Substitutions in a minibinder against DNA protection during starvation protein

The target is DNA protection during starvation protein from Bacteroidia.

Target sequence: MKTNESTKVINLLNQVLSDLQVVYQNLRASHWLIKGNQFYQLHKFYEELYNETSEMVDEVAERILMLGGEPLHTYSDYLKASKITVVTKVPKGFESLKTVVDDQEYLLASYRSILDAADDNKDEGTVALMSDFIASTEKRLWMLHSTLA

Starting binder sequence: MTKRSQELFAEALELAKALVASGSMTPEEFQRKMFDLFMAESRLSVEAYDERAIAFIDELRAQ

Backbone model:
Amino acid sequence: MKTNESTKVINLLNQVLSDLQVVYQNLRASHWLIKGNQFYQLHKFYEELYNETSEMVDEVAERILMLGGEPLHTYSDYLKASKITVVTKVPKGFESLKTVVDDQEYLLASYRSILDAADDNKDEGTVALMSDFIASTEKRLWMLHSTLA
Amino acid sequence: MTKRSQELFAEALELAKALVASGSMTPEEFQRKMFDLFMAESRLSVEAYDERAIAFIDELRAQ
């Protein structure tokens, strides 16, 4: 069922869907181009994270459909909507993770905004989805910040 | 991540920070070893990660 409040949630989900798609490609680019110290660890980290991101994209797109919305579904839509900076160069070693931290912090704020809007709507399905994304992202950021400190 | 696994990571982190502060570990070694533990948490079973974390803590305490 689609309402004015569902439209707000759907719009926020389409924003984060577009952001996740750009993050997905940024992580793939980092996986392909990473060089330098800790190459093996970082190569695997980027692969694992972009696979997780791809699953999140699918979950968000399907949640939009469940809410009666239409997920954005073209590369041009994603690039137009997203606020994520496209990665064009990948620094060597752990320096490359600084962009990942920035992107994950932006996404975390987006998940929290979606959760608040969904909660206002009694949209428990979107609340549950965002709760899962928030928990995973908070853990990742805690460990990244701890590592990069 | 279980509470025990989280506590093991936090303990390793505090021990490694102390070694960096004392000069017994370089910042580069700190980052590498902590990232290794992070990757182990994401890739291994709870039991295997906990064993890896305990072994790392024992190594740090032996310094």
């Amino acid at each position: 069922m689609k309402t004015n409040e569902s439209t707000k949630v759907i719009n926020l989900l389409n924003q984060v869907l577009s952001d996740l798609q750009v993050v997905y490609q940024n992580l793939r680019a980092s996986h392909w181009l990473i060089k330098g110290n800790q190459f093996y660890q970082l190569h695997k980290f980027y692969e694992e994270l972009y696979n997780e991101t791809s699953e999140m994209v699918d979950e968000v797109a399907e949640r939009i459909l469940m809410l009666g919305g239409e997920p954005l579904h073209t590369y041009s839509d994603y690039l137009k909507a997203s606020k994520i900076t496209v990665v064009t160069k990948v620094p060597k070693g752990f320096e490359s993770l600084k962009t990942v931290v920035d992107d994950q912090e932006y996404l975390l704020a987006s998940y929290r905004s979606i959760l608040d809007a969904a909660d206002d709507n009694k949209d428990e399905g979107t609340v549950a989805l965002m709760s899962d994304f928030i928990a995973s992202t908070e853990k990742r950021l805690w460990m990244l910040h701890s590592t990069l400190a | 991540m279980t509470k025990r696994s989280q506590e093991l990571f936090a303990e390793a982190l505090e021990l490694a920070k102390a070694l960096v502060a004392s000069g017994s570990m370089t910042p580069e070694e700190f980052q590498r070893k902590m990232f290794d533990l992070f990757m182990a948490e994401s890739r291994l079973s709870v039991e295997a990660y906990d064993e890896r974390a305990i072994a790392f803590i024992d190594e740090l305490r032996a310094q």

All structures here, and all verdicts on whether a change strengthens, weakens or maintains binding, are computed rather than measured.

Trial 1 makes two substitutions in the binder's first helix, Q to Y at position 6 and L to D at position 13. Predicted affinity decreases. In the starting design, which is the parent, Q6 rests against target W142 and L13 against target S146. The variant cannot be placed reliably on the target, so its contacts are unknown. A bulky ring beside W142 or a negative charge beside S146 could each be responsible.

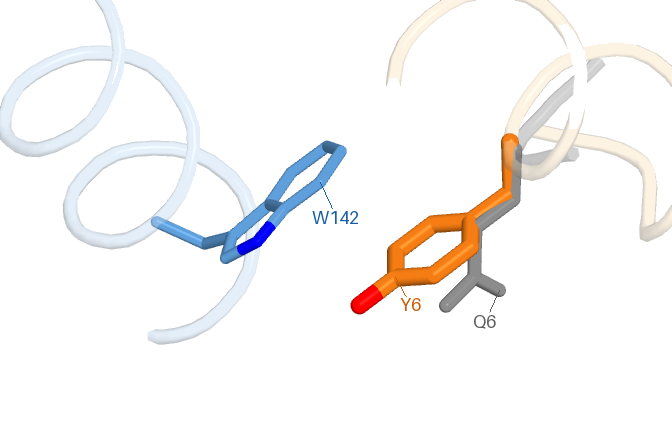
Q to Y at position 6 beside target W142, with the old side chain in gray, the new one in orange and the target in blue. In every panel, a dashed line is a polar contact in that particular model; only those that persist from model to model count as bonds in the text.

Trial 2 changes D to F at position 36, in the second helix, and is predicted to destabilize the complex. The parent's D36 forms a hydrogen bond with target Q41. A phenyl ring has no polar group to keep that bond, which is a likely cost, although the modelled complex is too uncertain to show where the ring goes.

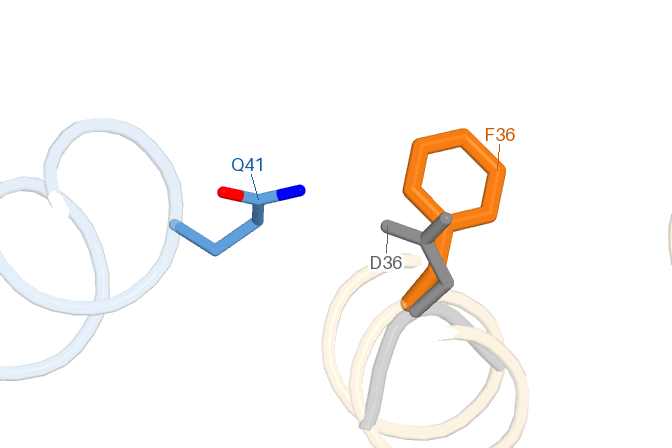
D to F at position 36, shown with target Q41.

In trial 3, S to N at position 42 leaves predicted affinity about the same. The serine, on the second helix, only grazes target E48, and the asparagine does likewise. The longer polar side chain finds no new partner, and the parent is retained.

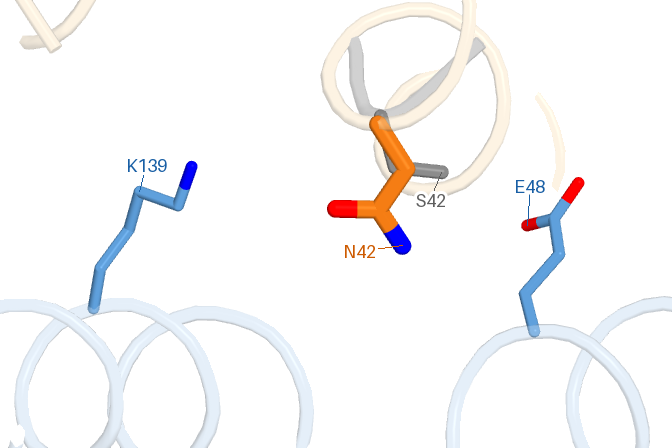
S to N at position 42, with target E48 and K139.

Trial 4 substitutes F to V at position 35, also in the second helix. The variant is predicted to bind much more weakly. In the parent, the F35 ring nestles among target Q41, L42, F45, F94 and T147, bridging residues that lie far apart in sequence. With valine, no dependable binding mode emerges. Valine is still hydrophobic, so the loss suggests that this pocket needs the reach and broad surface of the ring.

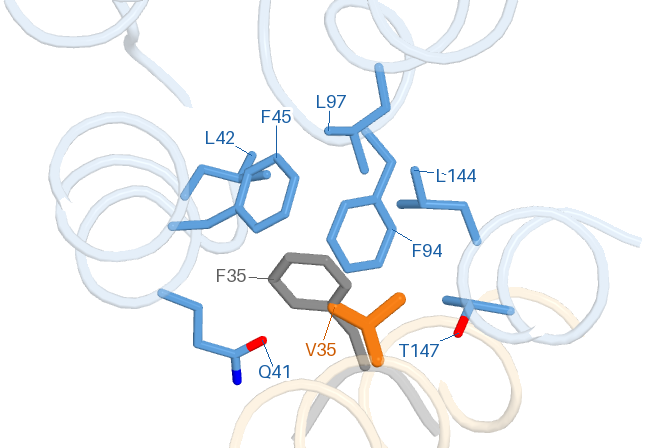
F to V at position 35, overlaid on the parent's pose, among target Q41, L42, F45, F94, L97, L144 and T147.

Trial 5, F to S at position 30, makes no appreciable difference to predicted binding. The parent's F30, on the second helix, only skims target S146 and T147. Serine has no lasting contact with the target, while the neighboring binder residue Q31 comes to lie against target L148. This phenylalanine appears dispensable, unlike F35, but removing it brings no advantage and the parent stays.

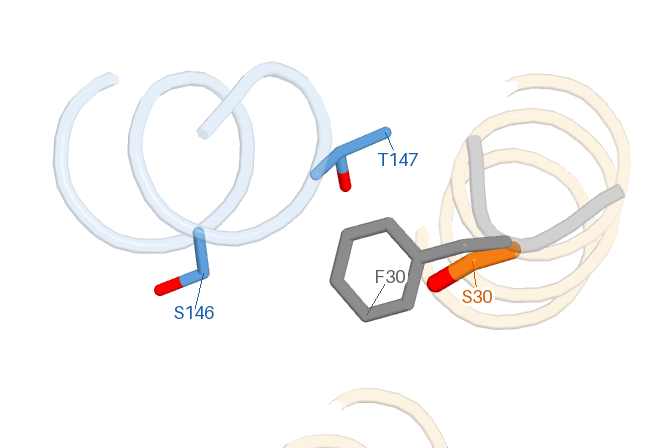
F to S at position 30, near target S146 and T147.

Trial 6 changes Q to R at position 6, and predicted affinity increases. Both side chains lie against target W142, so the partner is unchanged. Arginine's flat, positively charged end can interact favorably with an indole ring, and such a cation–π interaction is a plausible source of the gain. R6 is carried forward in the new parent.

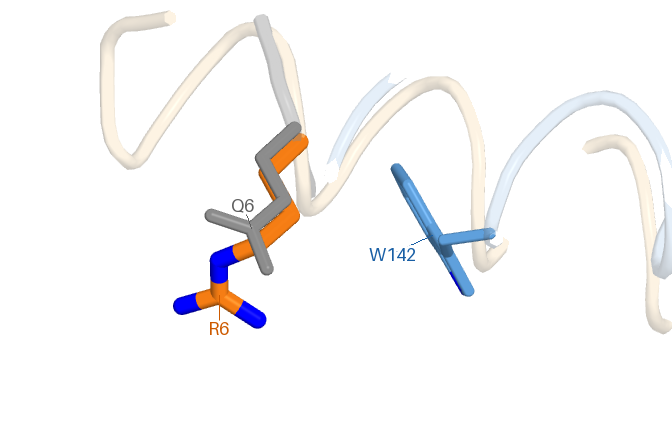
Q to R at position 6, beside target W142.

Trial 7 combines L to F at position 13, M to E at position 34 and F to S at position 35. Together they are predicted to destabilize the complex severely. In the parent, L13 meets target S146, M34 meets target T147, and F35 occupies the pocket lined by target Q41, L42, F45, F94 and L97. The variant has no trustworthy placement. Given trial 4, losing the F35 ring may be enough to explain the drop, though the other two substitutions could add to it.

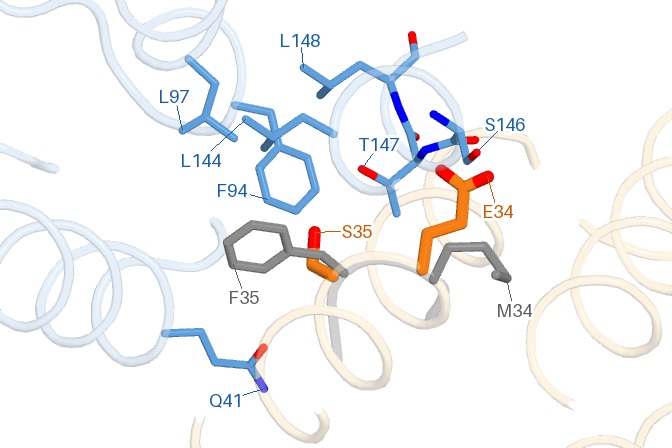
F to S at position 35 and M to E at position 34, overlaid on the parent's pose, with target Q41, F94, L97, L144, S146, T147 and L148.

With D to P at position 36 in trial 8, predicted affinity decreases sharply. Proline cannot reproduce the hydrogen bond from binder D36 to target Q41, and the bound arrangement becomes uncertain. It also lacks the backbone NH that a helix relies on. Distortion of the helix right next to binder F35 may be why it costs more than phenylalanine does at this position.

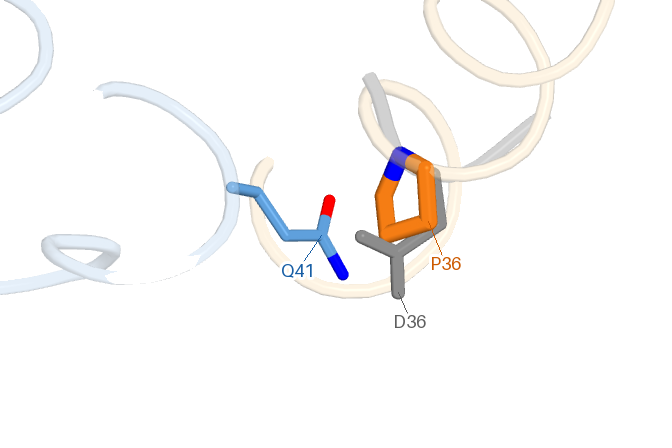
D to P at position 36, overlaid on the parent's pose, with target Q41.

Trial 9 makes three substitutions along the second helix: E to D at position 28, F to Y at position 38 and R to K at position 43. The result is predicted to bind more weakly. Neither E28 in this parent nor D28 holds a steady contact. Y38 lies against target F45, M143 and L144, just as F38 does. K43 keeps the salt bridge to target E48 and avoids the close approach of R43 to the like-charged target K44. These contacts do not explain the decrease. A tyrosine hydroxyl in hydrophobic surroundings is one candidate, but it is not tested alone.

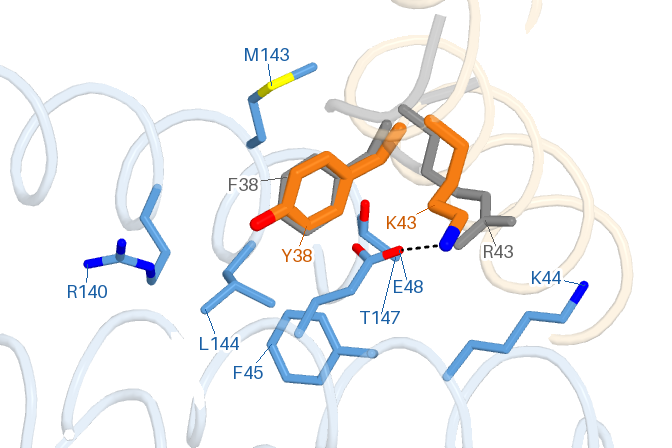
F to Y at position 38 and R to K at position 43, with target K44, F45, E48, R140, M143, L144 and T147.

Trial 10, E to D at position 41 in the second helix, decreases predicted affinity. The parent's E41 forms a salt bridge with target K139 and also leans on target M143. Aspartate, one methylene shorter, keeps the bridge but loses the M143 contact. Elsewhere, binder S42 gains a hydrogen bond to target E48, while binder M1 and R43 lose their packing with target W142 and E48, respectively. Glutamate seems to offer useful length as well as charge.

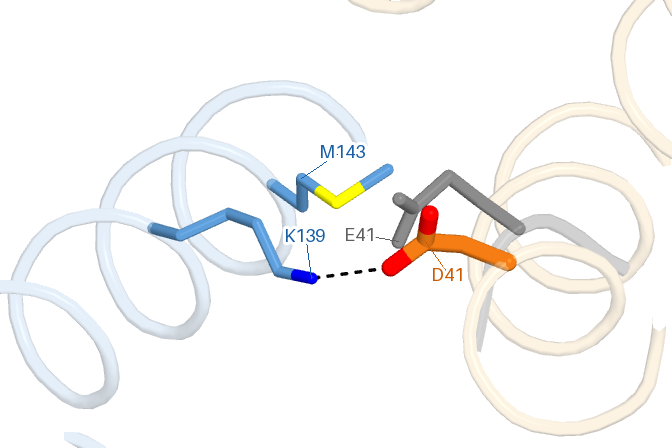
E to D at position 41, with target K139 and M143.

In trial 11, S to T at position 42 is predicted to destabilize the complex. Threonine brushes target E48 as lightly as serine does, so the contacts offer no reason. Since the larger asparagine is tolerated here, size alone is an unlikely cause. Threonine's branch close to the backbone may suit this turn of helix poorly.

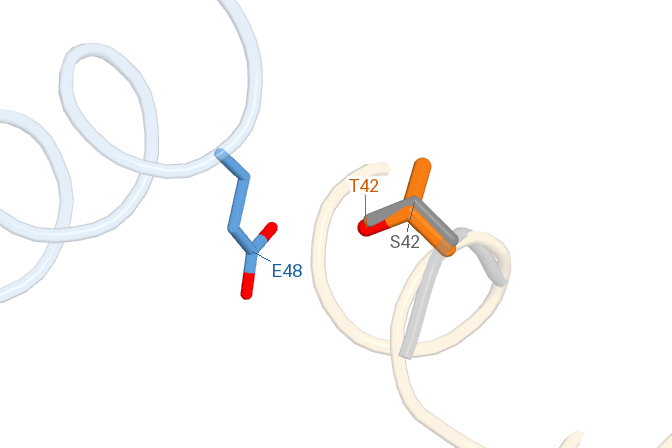
S to T at position 42, near target E48.

Trial 12 pairs L to Y at position 13 with F to V at position 30, and the variant is predicted to bind far more weakly. The parent's L13 sits against target S146, and its F30 lightly touches target S146 and T147. No reliable complex is available for comparison. Tyrosine might crowd this patch, or the branched valine might unsettle the second helix. Simple loss of the F30 ring is less likely to be the cause, because serine is tolerated there.

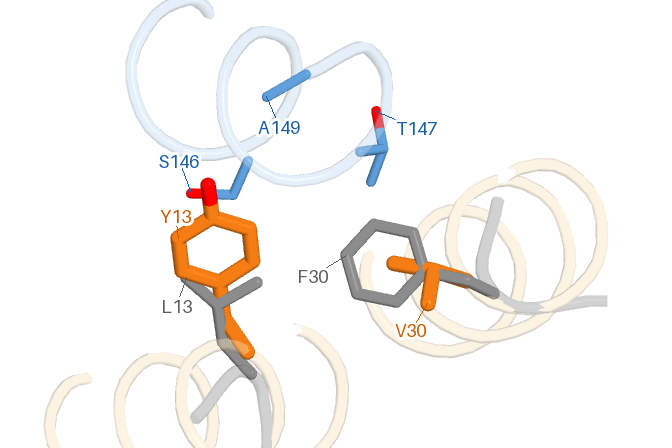
L to Y at position 13 and F to V at position 30, with target S146, T147 and A149.

Trial 13 changes I to K at position 57, in the third helix. Predicted affinity decreases. Neither residue makes a persistent contact with the target, so the effect is presumably indirect. A charge in place of a hydrophobic side chain may disturb how the binder's own helices fit together.

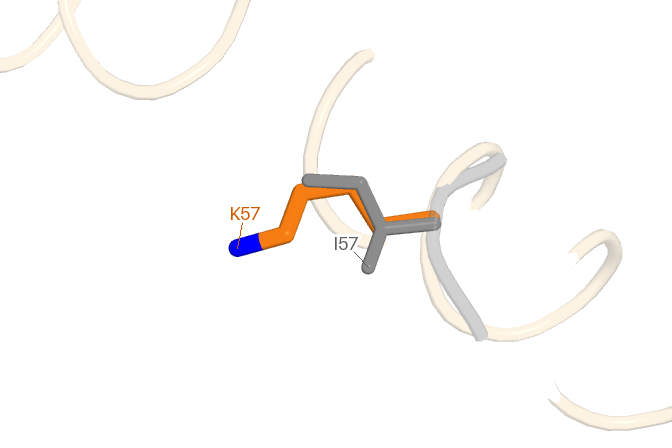
I to K at position 57, with no target residue near enough to draw.

Trial 14 introduces L to N at position 13 and R to S at position 32, a pair that is predicted to stabilize the complex. Where L13 simply rests on target S146, N13 forms a hydrogen bond to that residue's backbone. On the second helix, R32 lies against target Q38, whereas S32 hydrogen bonds to target Q41 through both backbone and side chain. Each position trades packing for a directional polar interaction, and their shares of the gain cannot be separated. Both substitutions join R6 in the parent.

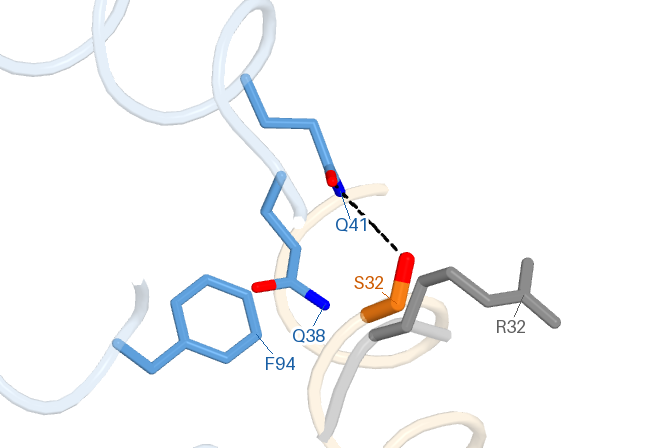
R to S at position 32, with target Q38, Q41 and F94.

Trial 15 tests M to E at position 1 with F to A at position 35. A large decrease in predicted affinity follows. The parent's M1, in the N-terminal loop, lies across target K139, W142 and M143, and its F35 contacts target Q41, L42, F45, F94, L97 and T147. How the variant would sit is unresolved. Alanine would leave the F35 pocket mostly empty, in keeping with the valine and serine variants, so this trial says little about glutamate at position 1.

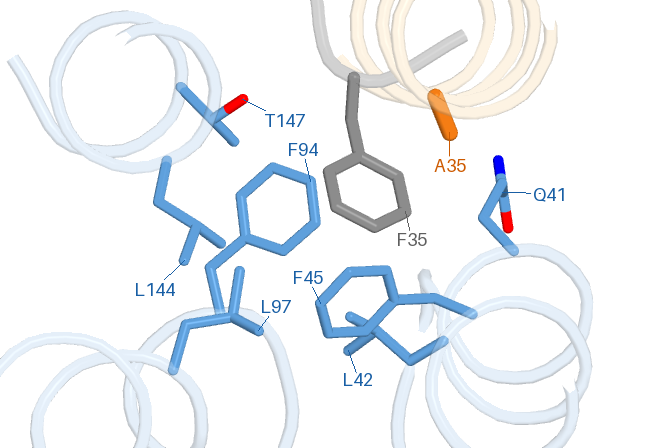
F to A at position 35, among target Q41, L42, F45, F94, L97, L144 and T147.

In trial 16, F to R at position 30 gives a design that is predicted to bind more tightly. In place of the ring's marginal contact with target S146 and T147, arginine hydrogen bonds to the backbone of target T147 and A149. Binder F38 also gains contact with target R140, while binder F9 loses contact with target S146. A target helix ends here, and its free backbone carbonyls should suit a long, positively charged donor. Serine is probably too short to reach them, which would fit its neutral result. R30 becomes part of the parent.

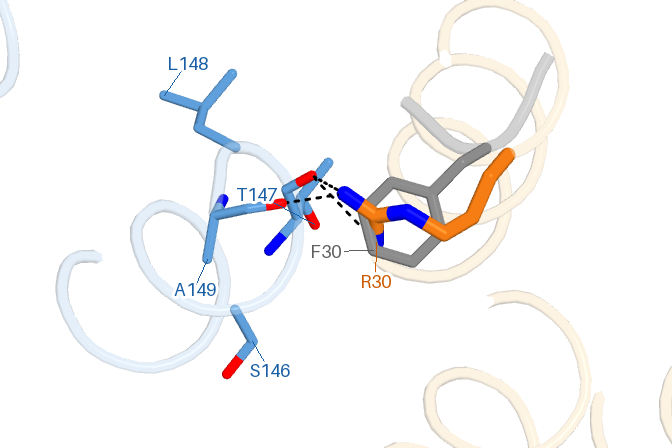
F to R at position 30, with target S146, T147, L148 and A149.

Trial 17 brings together S to K at position 24, P to Q at position 27 and R to N at position 43. Predicted affinity increases. Position 24, in a loop, has no stable target contact before or after. Early in the second helix, Q27 forms a hydrogen bond to the backbone of target A149, where P27 has no steady partner. N43 exchanges the salt bridge with target E48 for a hydrogen bond and removes a positive charge from beside target K44. In addition, binder E28 gains a hydrogen bond to target N37, and binder Q31 settles against target T147. The added bonds and reduced repulsion may both help, but no single substitution can be credited. All three are carried forward.

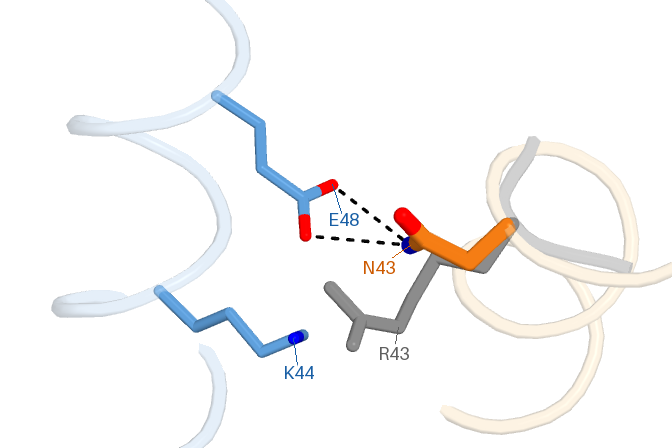
R to N at position 43, with target K44 and E48.

Trial 18 combines M to Y at position 1, E to Q at position 28 and M to F at position 34. The set is predicted to destabilize the complex greatly. In the parent, M1 touches target K139, W142 and M143, E28 hydrogen bonds to target N37 and Q38, and M34 rests on target T147. The variant's placement is too doubtful to assign contacts. Rigid rings may fit poorly where flexible methionines lie, and losing the charge at position 28 may also matter. The parent is kept.

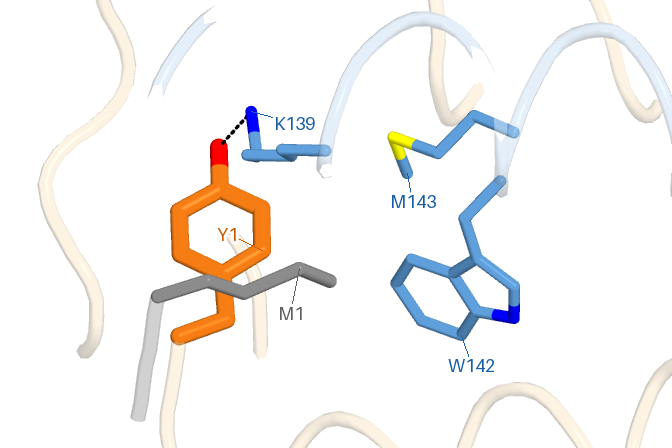
M to Y at position 1, with target K139, W142 and M143.

The best design overall is the one from trial 17, which is predicted to bind much more tightly than the start and has a confidently modelled interface. It carries R6, N13, K24, Q27, R30, S32 and N43.

Final binder sequence: MTKRSRELFAEANELAKALVASGKMTQEERQSKMFDLFMAESNLSVEAYDERAIAFIDELRAQ

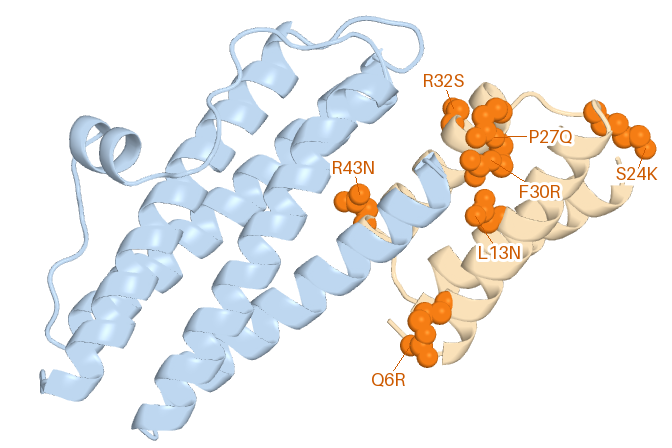
The whole final complex, with the target in pale blue, the binder in pale orange and the side chains that differ from the start as orange spheres.

Against this target, the predictions favor a hydrophobic center on the binder's second helix. The clearest preference is for a large ring at position 35, where phenylalanine fills the pocket around target L42, F45, F94 and L97. Beside it, binder F38 covers target F45, R140, M143 and L144, flanked by binder M34 and M39. Binder M1 and F9 extend the packing over target W142 and M143, though none of these supporting residues is tested alone. Single substitutions support arginine at position 6, against target W142, and glutamate at position 41, long enough to reach both target K139 and M143.

Around that center, the predictions favor hydrogen bonding. Binder R30, along with N13, Q27 and Q31, engages the target backbone from S146 to A149, and R30 has the most direct support. Binder S32 and D36 offer short polar side chains to target Q41, binder E28 pairs with target N37 and Q38, and the neutral binder N43 reaches target E48 without bringing a like charge near target K44.

The predictions disfavor small residues at binder position 35, proline or phenylalanine at 36, a shorter acid at 41, threonine at 42, and lysine at 57 despite its distance from the target. Aromatic residues at positions 1, 6, 13 and 34 appear only in combinations predicted to bind more weakly, so they call for caution, although their individual effects are unknown.